# Designing a nanobody against an L7Ae-like protein

A protein surface that mixes greasy and polar groups sets a binder two tasks at once. Nonpolar side chains need a close fit, while any polar group that gives up its water needs a new hydrogen-bonding partner. The site here, on the 50S ribosomal protein L7Ae-like protein from a Clostridia bacterium, poses both, with leucines, valines and glutamines spread over neighboring strands, helices and loops.

Target sequence: MLMHRLKDAEEKVVGYKQALKAIERGRAQLVFLADNAPENLRVSILEMCQNRGVAIVEVASMTDLGKACGIQVDASVAAILNPHHHNS

The binder is a 116-residue nanobody, with three binding loops (CDR1, CDR2 and CDR3) on a supporting framework.

Starting design: EVQLVESGGGLVQAGGSLRLFCAASGFTVSNYVMAWLRQAPGKRREWVALILQDGSTLYADSVKDRFTISRDNAKNTVSLQMNSLKPEDTAIYFCARLGPALNDLWGQGTQVTVSS

Folding the sequences together gives this model.
């Protein structure tokens, strides 16, 4: 699992609502999306990422994504954020 | 024309090292999330390493501390240094430019074979 950075990342969000806001506002560098997340959530994230040109990595399950984020619960979506306070 | 060309694969003994290279043309690598993936016989293709636009890197747990992804913006290349190789690292390795959802660009792959 490509997840060491997610556990230790200073600038990430976990959760559908936070990830969607980050993508919409142009703050997401990369989005992780669980294959078994609810279809309506998946569709919304995929559409926003396509509209905003944000790359997506699909993860096999919400359990795998939760573990990758270092949390004890399932996660449907996570995003790594741009470091907008550095060099800007 | 947009293209990715991998090189550097080969046969190596366990414990050895290899360096893979990915030459990109038609786009600037630093504008995209770039990745290495691999596919072993009979298995699903898996992510190995990513390098983000800001230069941050992510690794699969199975290769952490042994593999290093890097980017040379002057040469427009991405590379993967693979140290302490194990037989389970045997796979075809692909360079990829990640796009939104379904628009990933892939190279043709380079074979890495690690013998015991």
């Amino acid at each position: 699992m490509l997840m060491h950075r997610l556990k230790d990342a200073e600038e990430k969000v976990v959760g559908y609502k936070q990830a969607l806001k980050a993508i919409e506002r142009g703050r997401a560098q990369l989005v992780f999306l669980a294959d078994n997340a609810p279809e309506n959530l998946r569709v919304s994230i995929l559409e926003m990422c396509q509209n905003r040109g944000v790359a997506i990595v699909e993860v096999a399950s919400m359990t795998d994504l939760g573990k990758a984020c270092g949390i004890q619960v399932d996660a449907s979506v996570a995003a790594i954020l741009n470091p907008h306070h550095h060099n800007s | 024309e947009v293209q990715l060309v991998e090189s550097g694969g080969g046969l190596v003994q366990a414990g050895g090292s290899l360096r893979l290279f990915c030459a990109a043309s038609g786009f600037t690598v630093s504008n995209y999330v770039m990745a290495w993936l691999r596919q072993a016989p009979g298995k699903r293709r898996e992510w190995v390493a990513l390098i983000l636009q800001d230069g941050s890197t992510l690794y699969a747990d199975s290769v952490k501390d042994r593999f290093t992804i890097s980017r040379d913006n002057a040469k427009n290349t991405v590379s993967l240094q693979m140290n302490s190789l194990k037989p389970e690292d045997t796979a075809i390795y692909f360079c990829a430019r990640l796009g939104p959802a379904l628009n990933d660009l892939w190279g043709q792959g380079t074979q890495v074979t690690v013998s015991s």

Residues are numbered sequentially along each chain, not by an antibody scheme. All structures and binding outcomes below are computed, and none is measured.

At the outset, the binder's V33 in CDR1 rests on target L30 and A55. CDR2 lies against target R5, Q29, L30, F32, I80 and P83, and CDR3 meets target Q50 and G53. Each candidate makes one replacement in the current lead, the best design so far, and is compared with it.

Candidate 1. P100G, in CDR3, is predicted to strengthen binding. The proline sits against target Q50 and G53, whereas the glycine forms a backbone-to-backbone hydrogen bond with target V54. Nearby, binder L98 settles onto target A55, and binder L102 both packs against target Q50 and hydrogen bonds to it through its own backbone. The cost falls in CDR2, where D54 loses its hydrogen bonds to target Q29 and L52 leaves target I80. Glycine has no side chain and bends in ways proline cannot, which probably lets the loop lie closer to the target. This becomes the current lead.

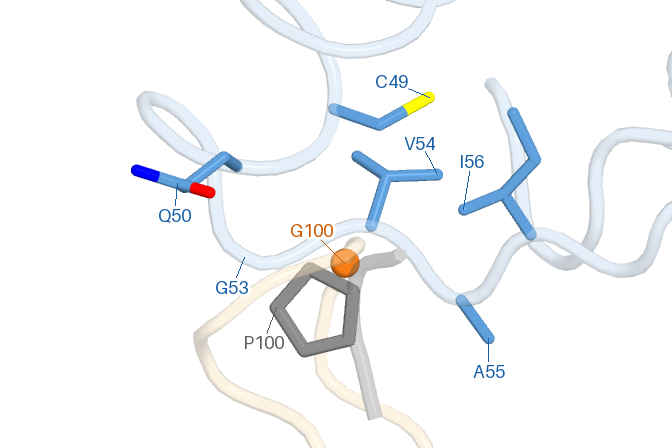
P100G beside target C49, Q50, G53, V54, A55 and I56, with the old side chain in gray, the new one in orange and target residues in blue. Throughout, dashed lines are the polar contacts of just the one model drawn; some don't hold up in repeat predictions, and the text doesn't count them.

Candidate 2. L102F, also in CDR3, is a poorer predicted binder. Leucine offers target Q50 both side-chain packing and a backbone hydrogen bond, but phenylalanine only grazes it. The flat, rigid ring may be unable to nestle against the helix while keeping the backbone in bonding position. L102 stays.

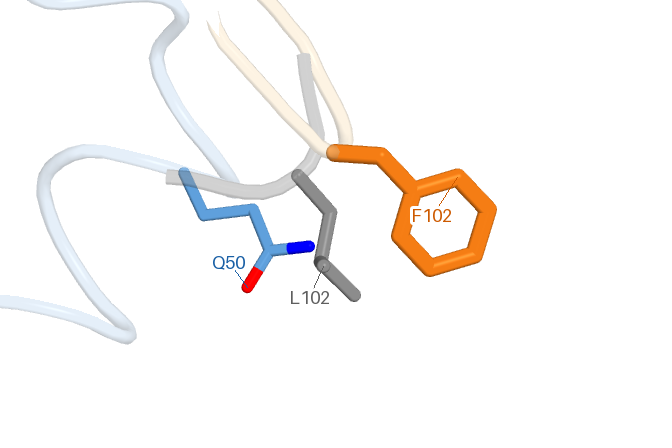
L102F next to target Q50.

Candidate 3. With A101I, predicted binding is sharply reduced. The alanine, in CDR3, tucks against target Q50, while the isoleucine makes only glancing contact with Q50 and G53. Binder L52 returns to target I80, but CDR3 loses the hydrogen bonds from G100 to target V54, from L102 to target Q50 and from N103 to the Q50 backbone. A bulky, branched side chain seems to pry the loop away, so the lead keeps its alanine.

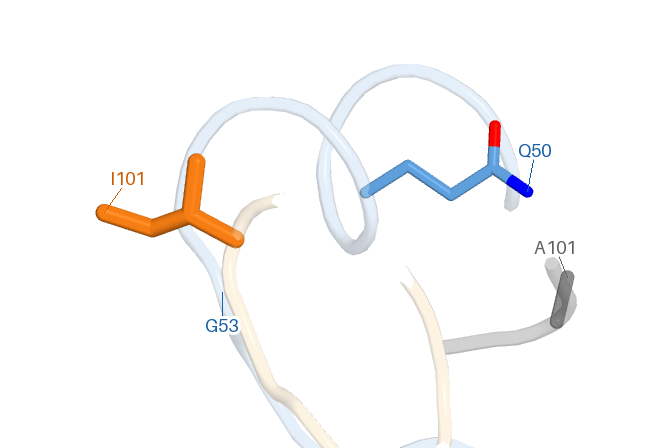
A101I near target Q50 and G53, with the old binder laid onto the new pose.

Candidate 4. G100L is predicted to impair binding severely. Glycine at this CDR3 position bonds to the backbone of target V54, but with leucine no reliable bound arrangement emerges, leaving no new contacts to inspect. A plausible reading is that so close an approach between backbones leaves no room for the side chain. G100 remains.

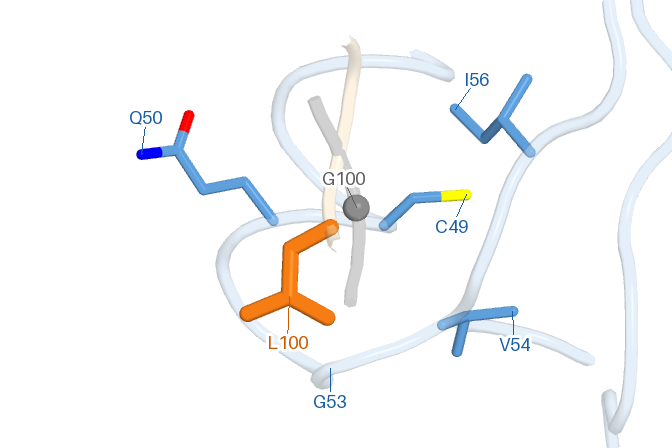
G100L among target C49, Q50, G53, V54 and I56.

Candidate 5. D54S, in CDR2, leaves predicted binding essentially unchanged. In the current lead the aspartate only brushes target Q29. Serine hydrogen bonds to target E10 and, through its backbone, to Q29. Binder Q53 also gains packing and a backbone hydrogen bond with Q29, and binder L52 reaches target I80. These additions bring no clear benefit, perhaps because exposed polar groups are already well served by water. The replacement is not kept.

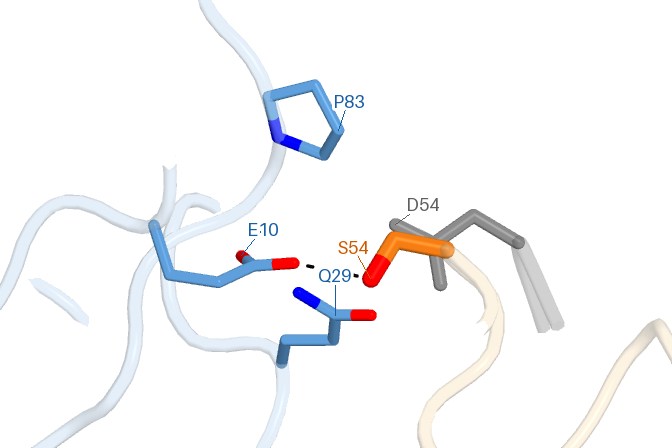
D54S with target E10, Q29 and P83.

Candidate 6. L98I, in CDR3, underperforms in silico by a wide margin. Both isomers pack against target A55, yet with isoleucine the hydrogen bonds from binder G100, L102 and N103 to target V54 and Q50 all disappear. Isoleucine branches right next to the backbone, which may push the rest of the loop out of register. Matching size and greasiness is not enough here, and L98 stays.

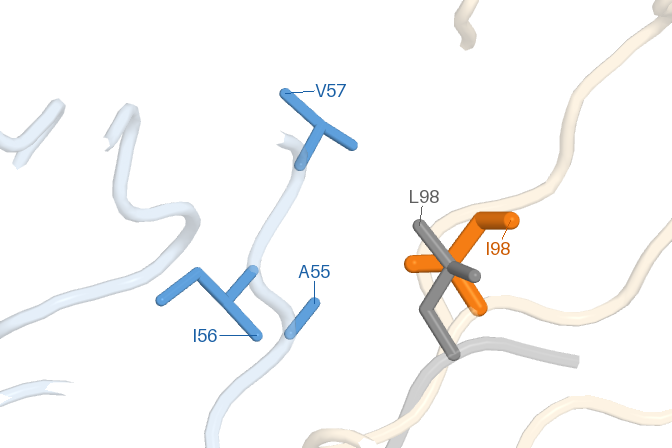
L98I alongside target A55, I56 and V57.

Candidate 7. N103L is predicted to weaken binding greatly. The asparagine, in CDR3, hydrogen bonds to the backbone of target Q50, and the leucine variant cannot be placed on the target with confidence. Leucine is similar in size but has no polar group, so losing that bond is a likely part of the explanation. The lead retains N103.

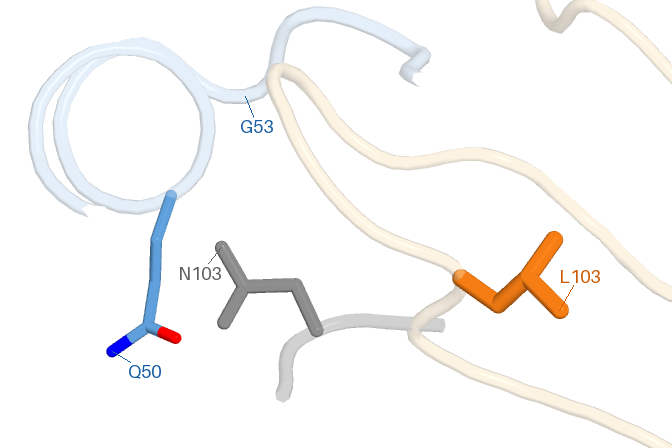
N103L near target Q50 and G53, with the variant laid onto the earlier design's pose.

Candidate 8. Y59I, in CDR2, makes no appreciable difference to predicted binding. Tyrosine has only a marginal contact with target L2, and isoleucine has no lasting contact at all. The ring appears to contribute little, and the current lead stands.

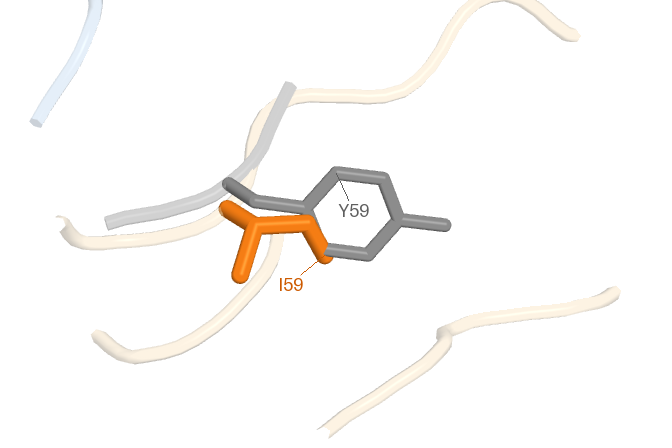
Y59I, with no target residue close enough to be drawn.

Candidate 9. G100T gives a much poorer predicted binder. The backbone bond to target V54 gives way to a faint contact with G53, and the nanobody shifts on the target. Binder L52 picks up target I80, but L98 leaves target A55, and L102 and N103 lose their hydrogen bonds to target Q50. Proline, leucine and threonine all trail glycine here, suggesting that this spot needs glycine's small size, its flexibility or both. G100 stays.

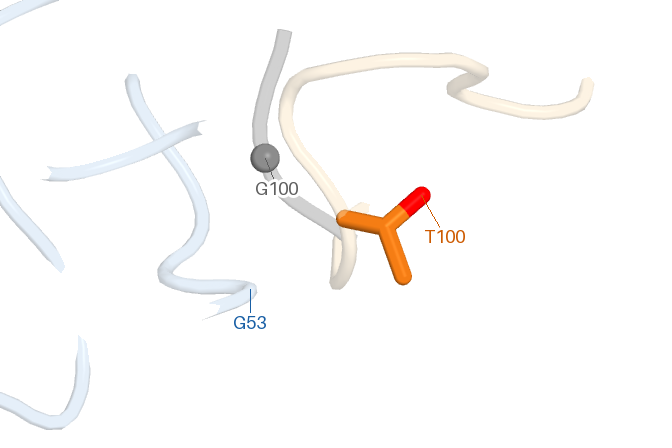
G100T near target G53, with the old binder laid onto the new pose.

Candidate 10. For N103K, predicted binding is reduced. Lysine preserves the hydrogen bond to the backbone of target Q50 and adds packing against that residue, while binder A101 loses its own contact with Q50. In CDR2, L52 gains target I80 and Q53 gains target Q29. The milder penalty compared with leucine fits a need for a hydrogen-bond donor, though the long lysine may crowd its neighbors. Asparagine is retained.

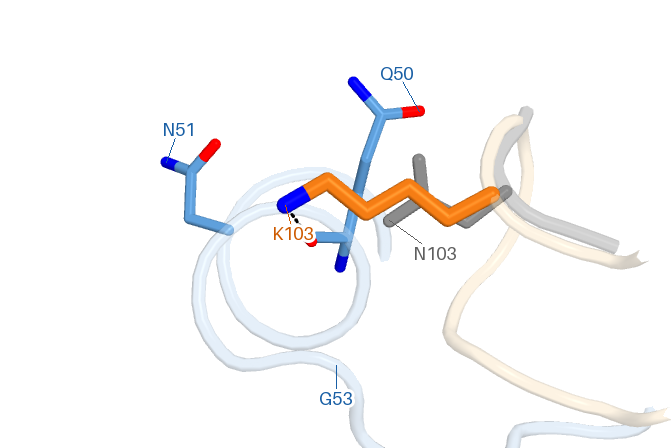
N103K with target Q50, N51 and G53.

Candidate 11. L52N, in CDR2, is predicted to weaken binding drastically. Leucine lies against target Q29 and L30, whereas the asparagine variant yields no trustworthy model of the complex. A polar amide is probably a poor substitute for hydrocarbon beside target L30, where it would shed water with little in return. L52 stays.

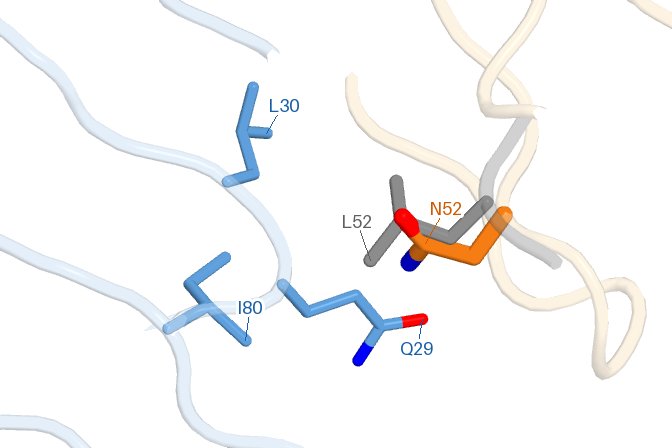
L52N near target Q29, L30 and I80, with the variant laid onto the earlier design's pose.

Candidate 12. V33I, in CDR1, outperforms the current lead in silico. Valine now reaches only target A55, while isoleucine, one carbon larger, spans Q29, L30 and A55. Some contacts go: binder W47 with target L2, binder L52 with target Q29, and the backbone bond between binder G100 and target V54. Fuller nonpolar packing appears to outweigh these losses, which also suggests that the G100 bond is not indispensable. The new lead carries V33I/P100G.

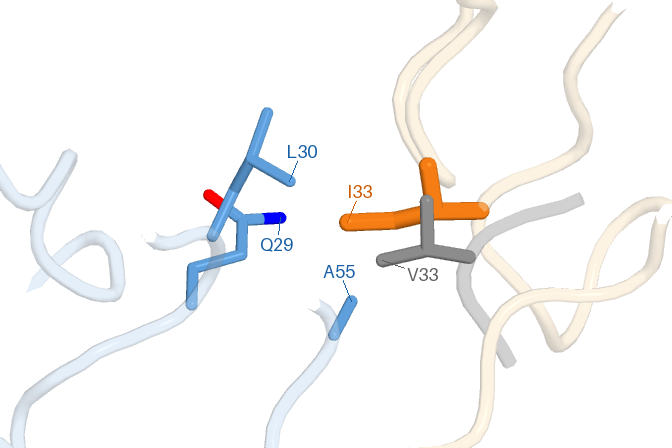
V33I against target Q29, L30 and A55.

Candidate 13. With Y59K, predicted binding is about the same. The tyrosine has no persistent target contact in this lead, and lysine merely skims target L2, M3 and H4. Aromatic, aliphatic and charged side chains all fare alike here, as expected at the edge of an interface. The replacement is not carried forward.

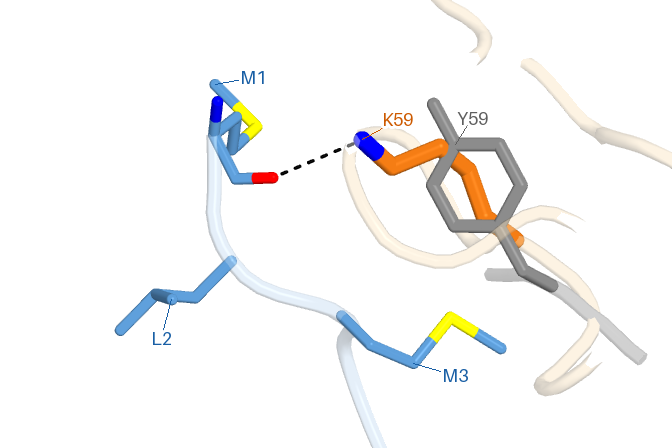
Y59K near target M1, L2 and M3.

Candidate 14. L50I, in CDR2, is predicted to improve binding. Leucine packs against target F32, and isoleucine instead meets target L30 and V57, while binder I33 gives up its contact with L30. Moving the branch point seems to seat the same amount of hydrocarbon more snugly on these strands. The swap that is so costly at binder position 98 helps here, so its value depends on the surroundings. The current lead is now V33I/L50I/P100G.

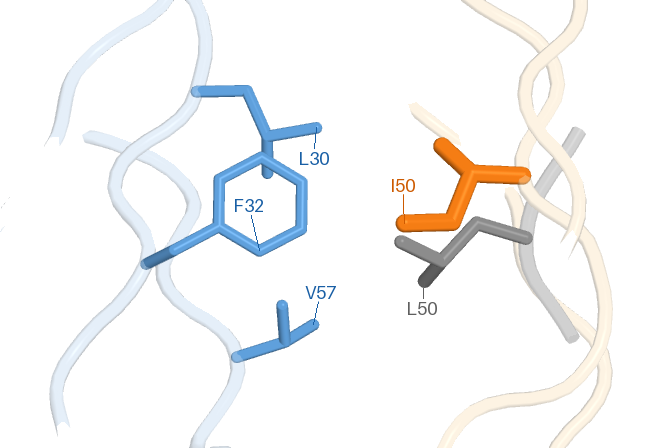
L50I beside target L30, F32 and V57.

Candidate 15. T57L, in CDR2, is neither a better nor a poorer predicted binder. Threonine is at the limit of contact with target H4, and leucine is similarly distant from M3 and H4. Extra hydrocarbon presumably earns little without a surface to bury it against. T57 remains.

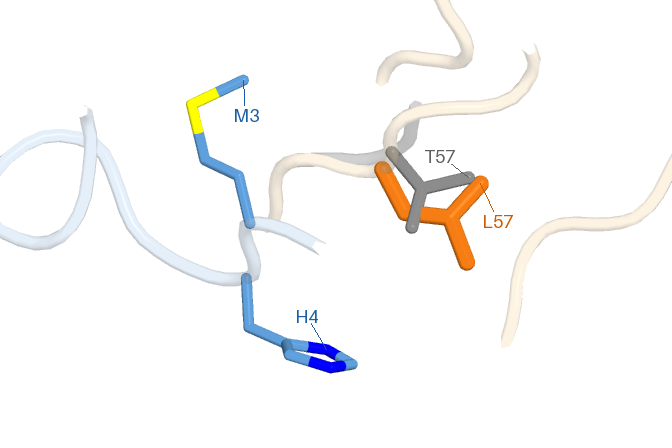
T57L near target M3 and H4.

Candidate 16. L52F is predicted to impair binding heavily. In the current lead this CDR2 leucine touches target Q29 and L30 only lightly. Phenylalanine packs against both, but binder I33 loses target A55. The ring may disturb its neighbor's fit, although the contacts alone do not account for so large a drop. Leucine stays, having beaten both a polar and an aromatic alternative.

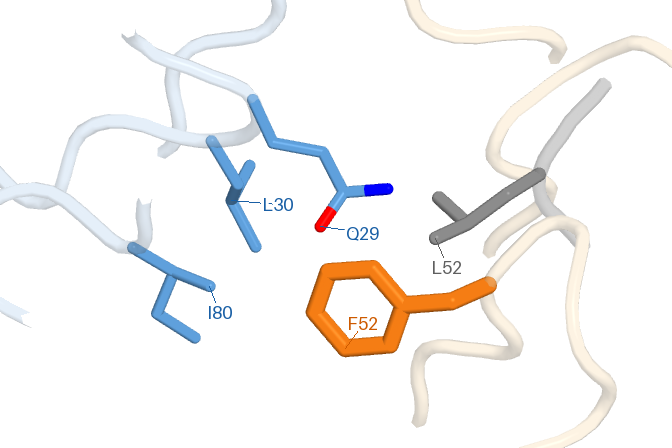
L52F with target Q29, L30 and I80.

Candidate 17. D104Y, in CDR3, has no clear effect on predicted binding. Aspartate hardly reaches target I56, while tyrosine hydrogen bonds to its backbone. Binder A101 also gains packing with target C49 and backbone bonds with target V54 and I56. In exchange, binder I33 loses target Q29 and A55, and binder L102 loses its hydrogen bond to target Q50. Gains and losses seem to cancel, and the lead is unchanged.

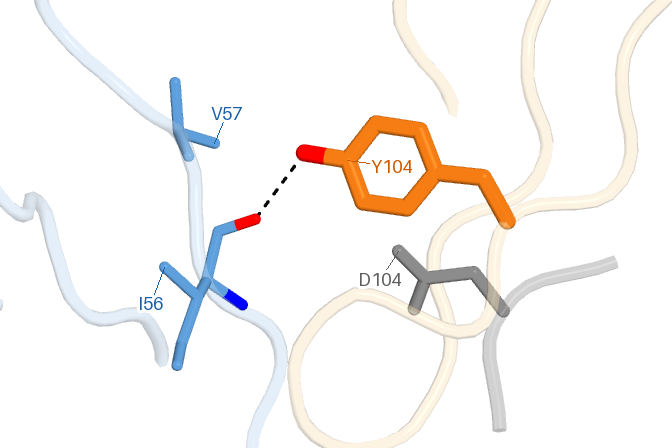
D104Y next to target I56 and V57.

The best design overall is candidate 14, V33I/L50I/P100G, a far better predicted binder than the starting nanobody.

Final design: EVQLVESGGGLVQAGGSLRLFCAASGFTVSNYIMAWLRQAPGKRREWVAIILQDGSTLYADSVKDRFTISRDNAKNTVSLQMNSLKPEDTAIYFCARLGGALNDLWGQGTQVTVSS

Its interface is modelled with confidence. Over the target's strands and the adjoining loop, binder I33 packs against Q29 and A55, I50 against L30 and V57, W47 against F32 and V57, and L98 against A55. Binder Q53 hydrogen bonds to target Q29, while L102 and N103 hold target Q50. Binder L58 lies on target H4, R5 and I80, K64 also meets R5, and Y59 pairs its backbone with that of H4. From the framework, R44 forms a salt bridge with target D35 and rests on target A60.

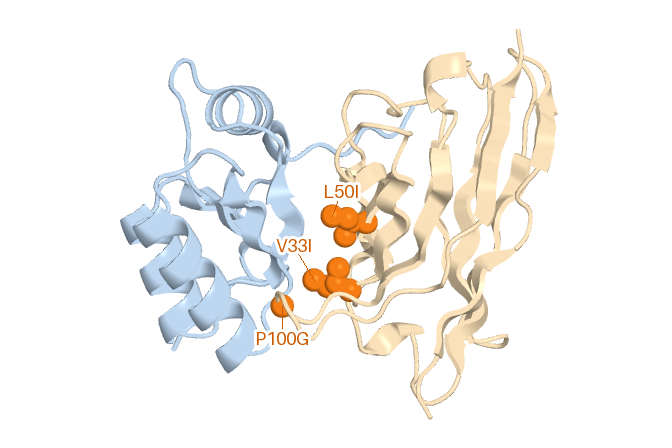
The whole final complex, with the target in pale blue, the binder in pale orange and the side chains that differ from the start as orange spheres.

For this target, the predictions favor closely fitted aliphatic side chains over the patch formed by its Q29, L30, A55 and V57: isoleucine at binder positions 33 and 50, and leucine at 52 and 98. Around target Q50, they favor a compact CDR3, with glycine at 100, alanine at 101, leucine at 102 and a short hydrogen-bond donor, asparagine, at 103. Binder positions 54, 57, 59 and 104 tolerate the replacements tried without a predicted gain, even where new hydrogen bonds appear. The predictions argue against a side chain at 100, added bulk at 101, branching next to the backbone at 98, aromatic rings at 52 or 102, a polar amide at 52, and a nonpolar or long charged residue at 103.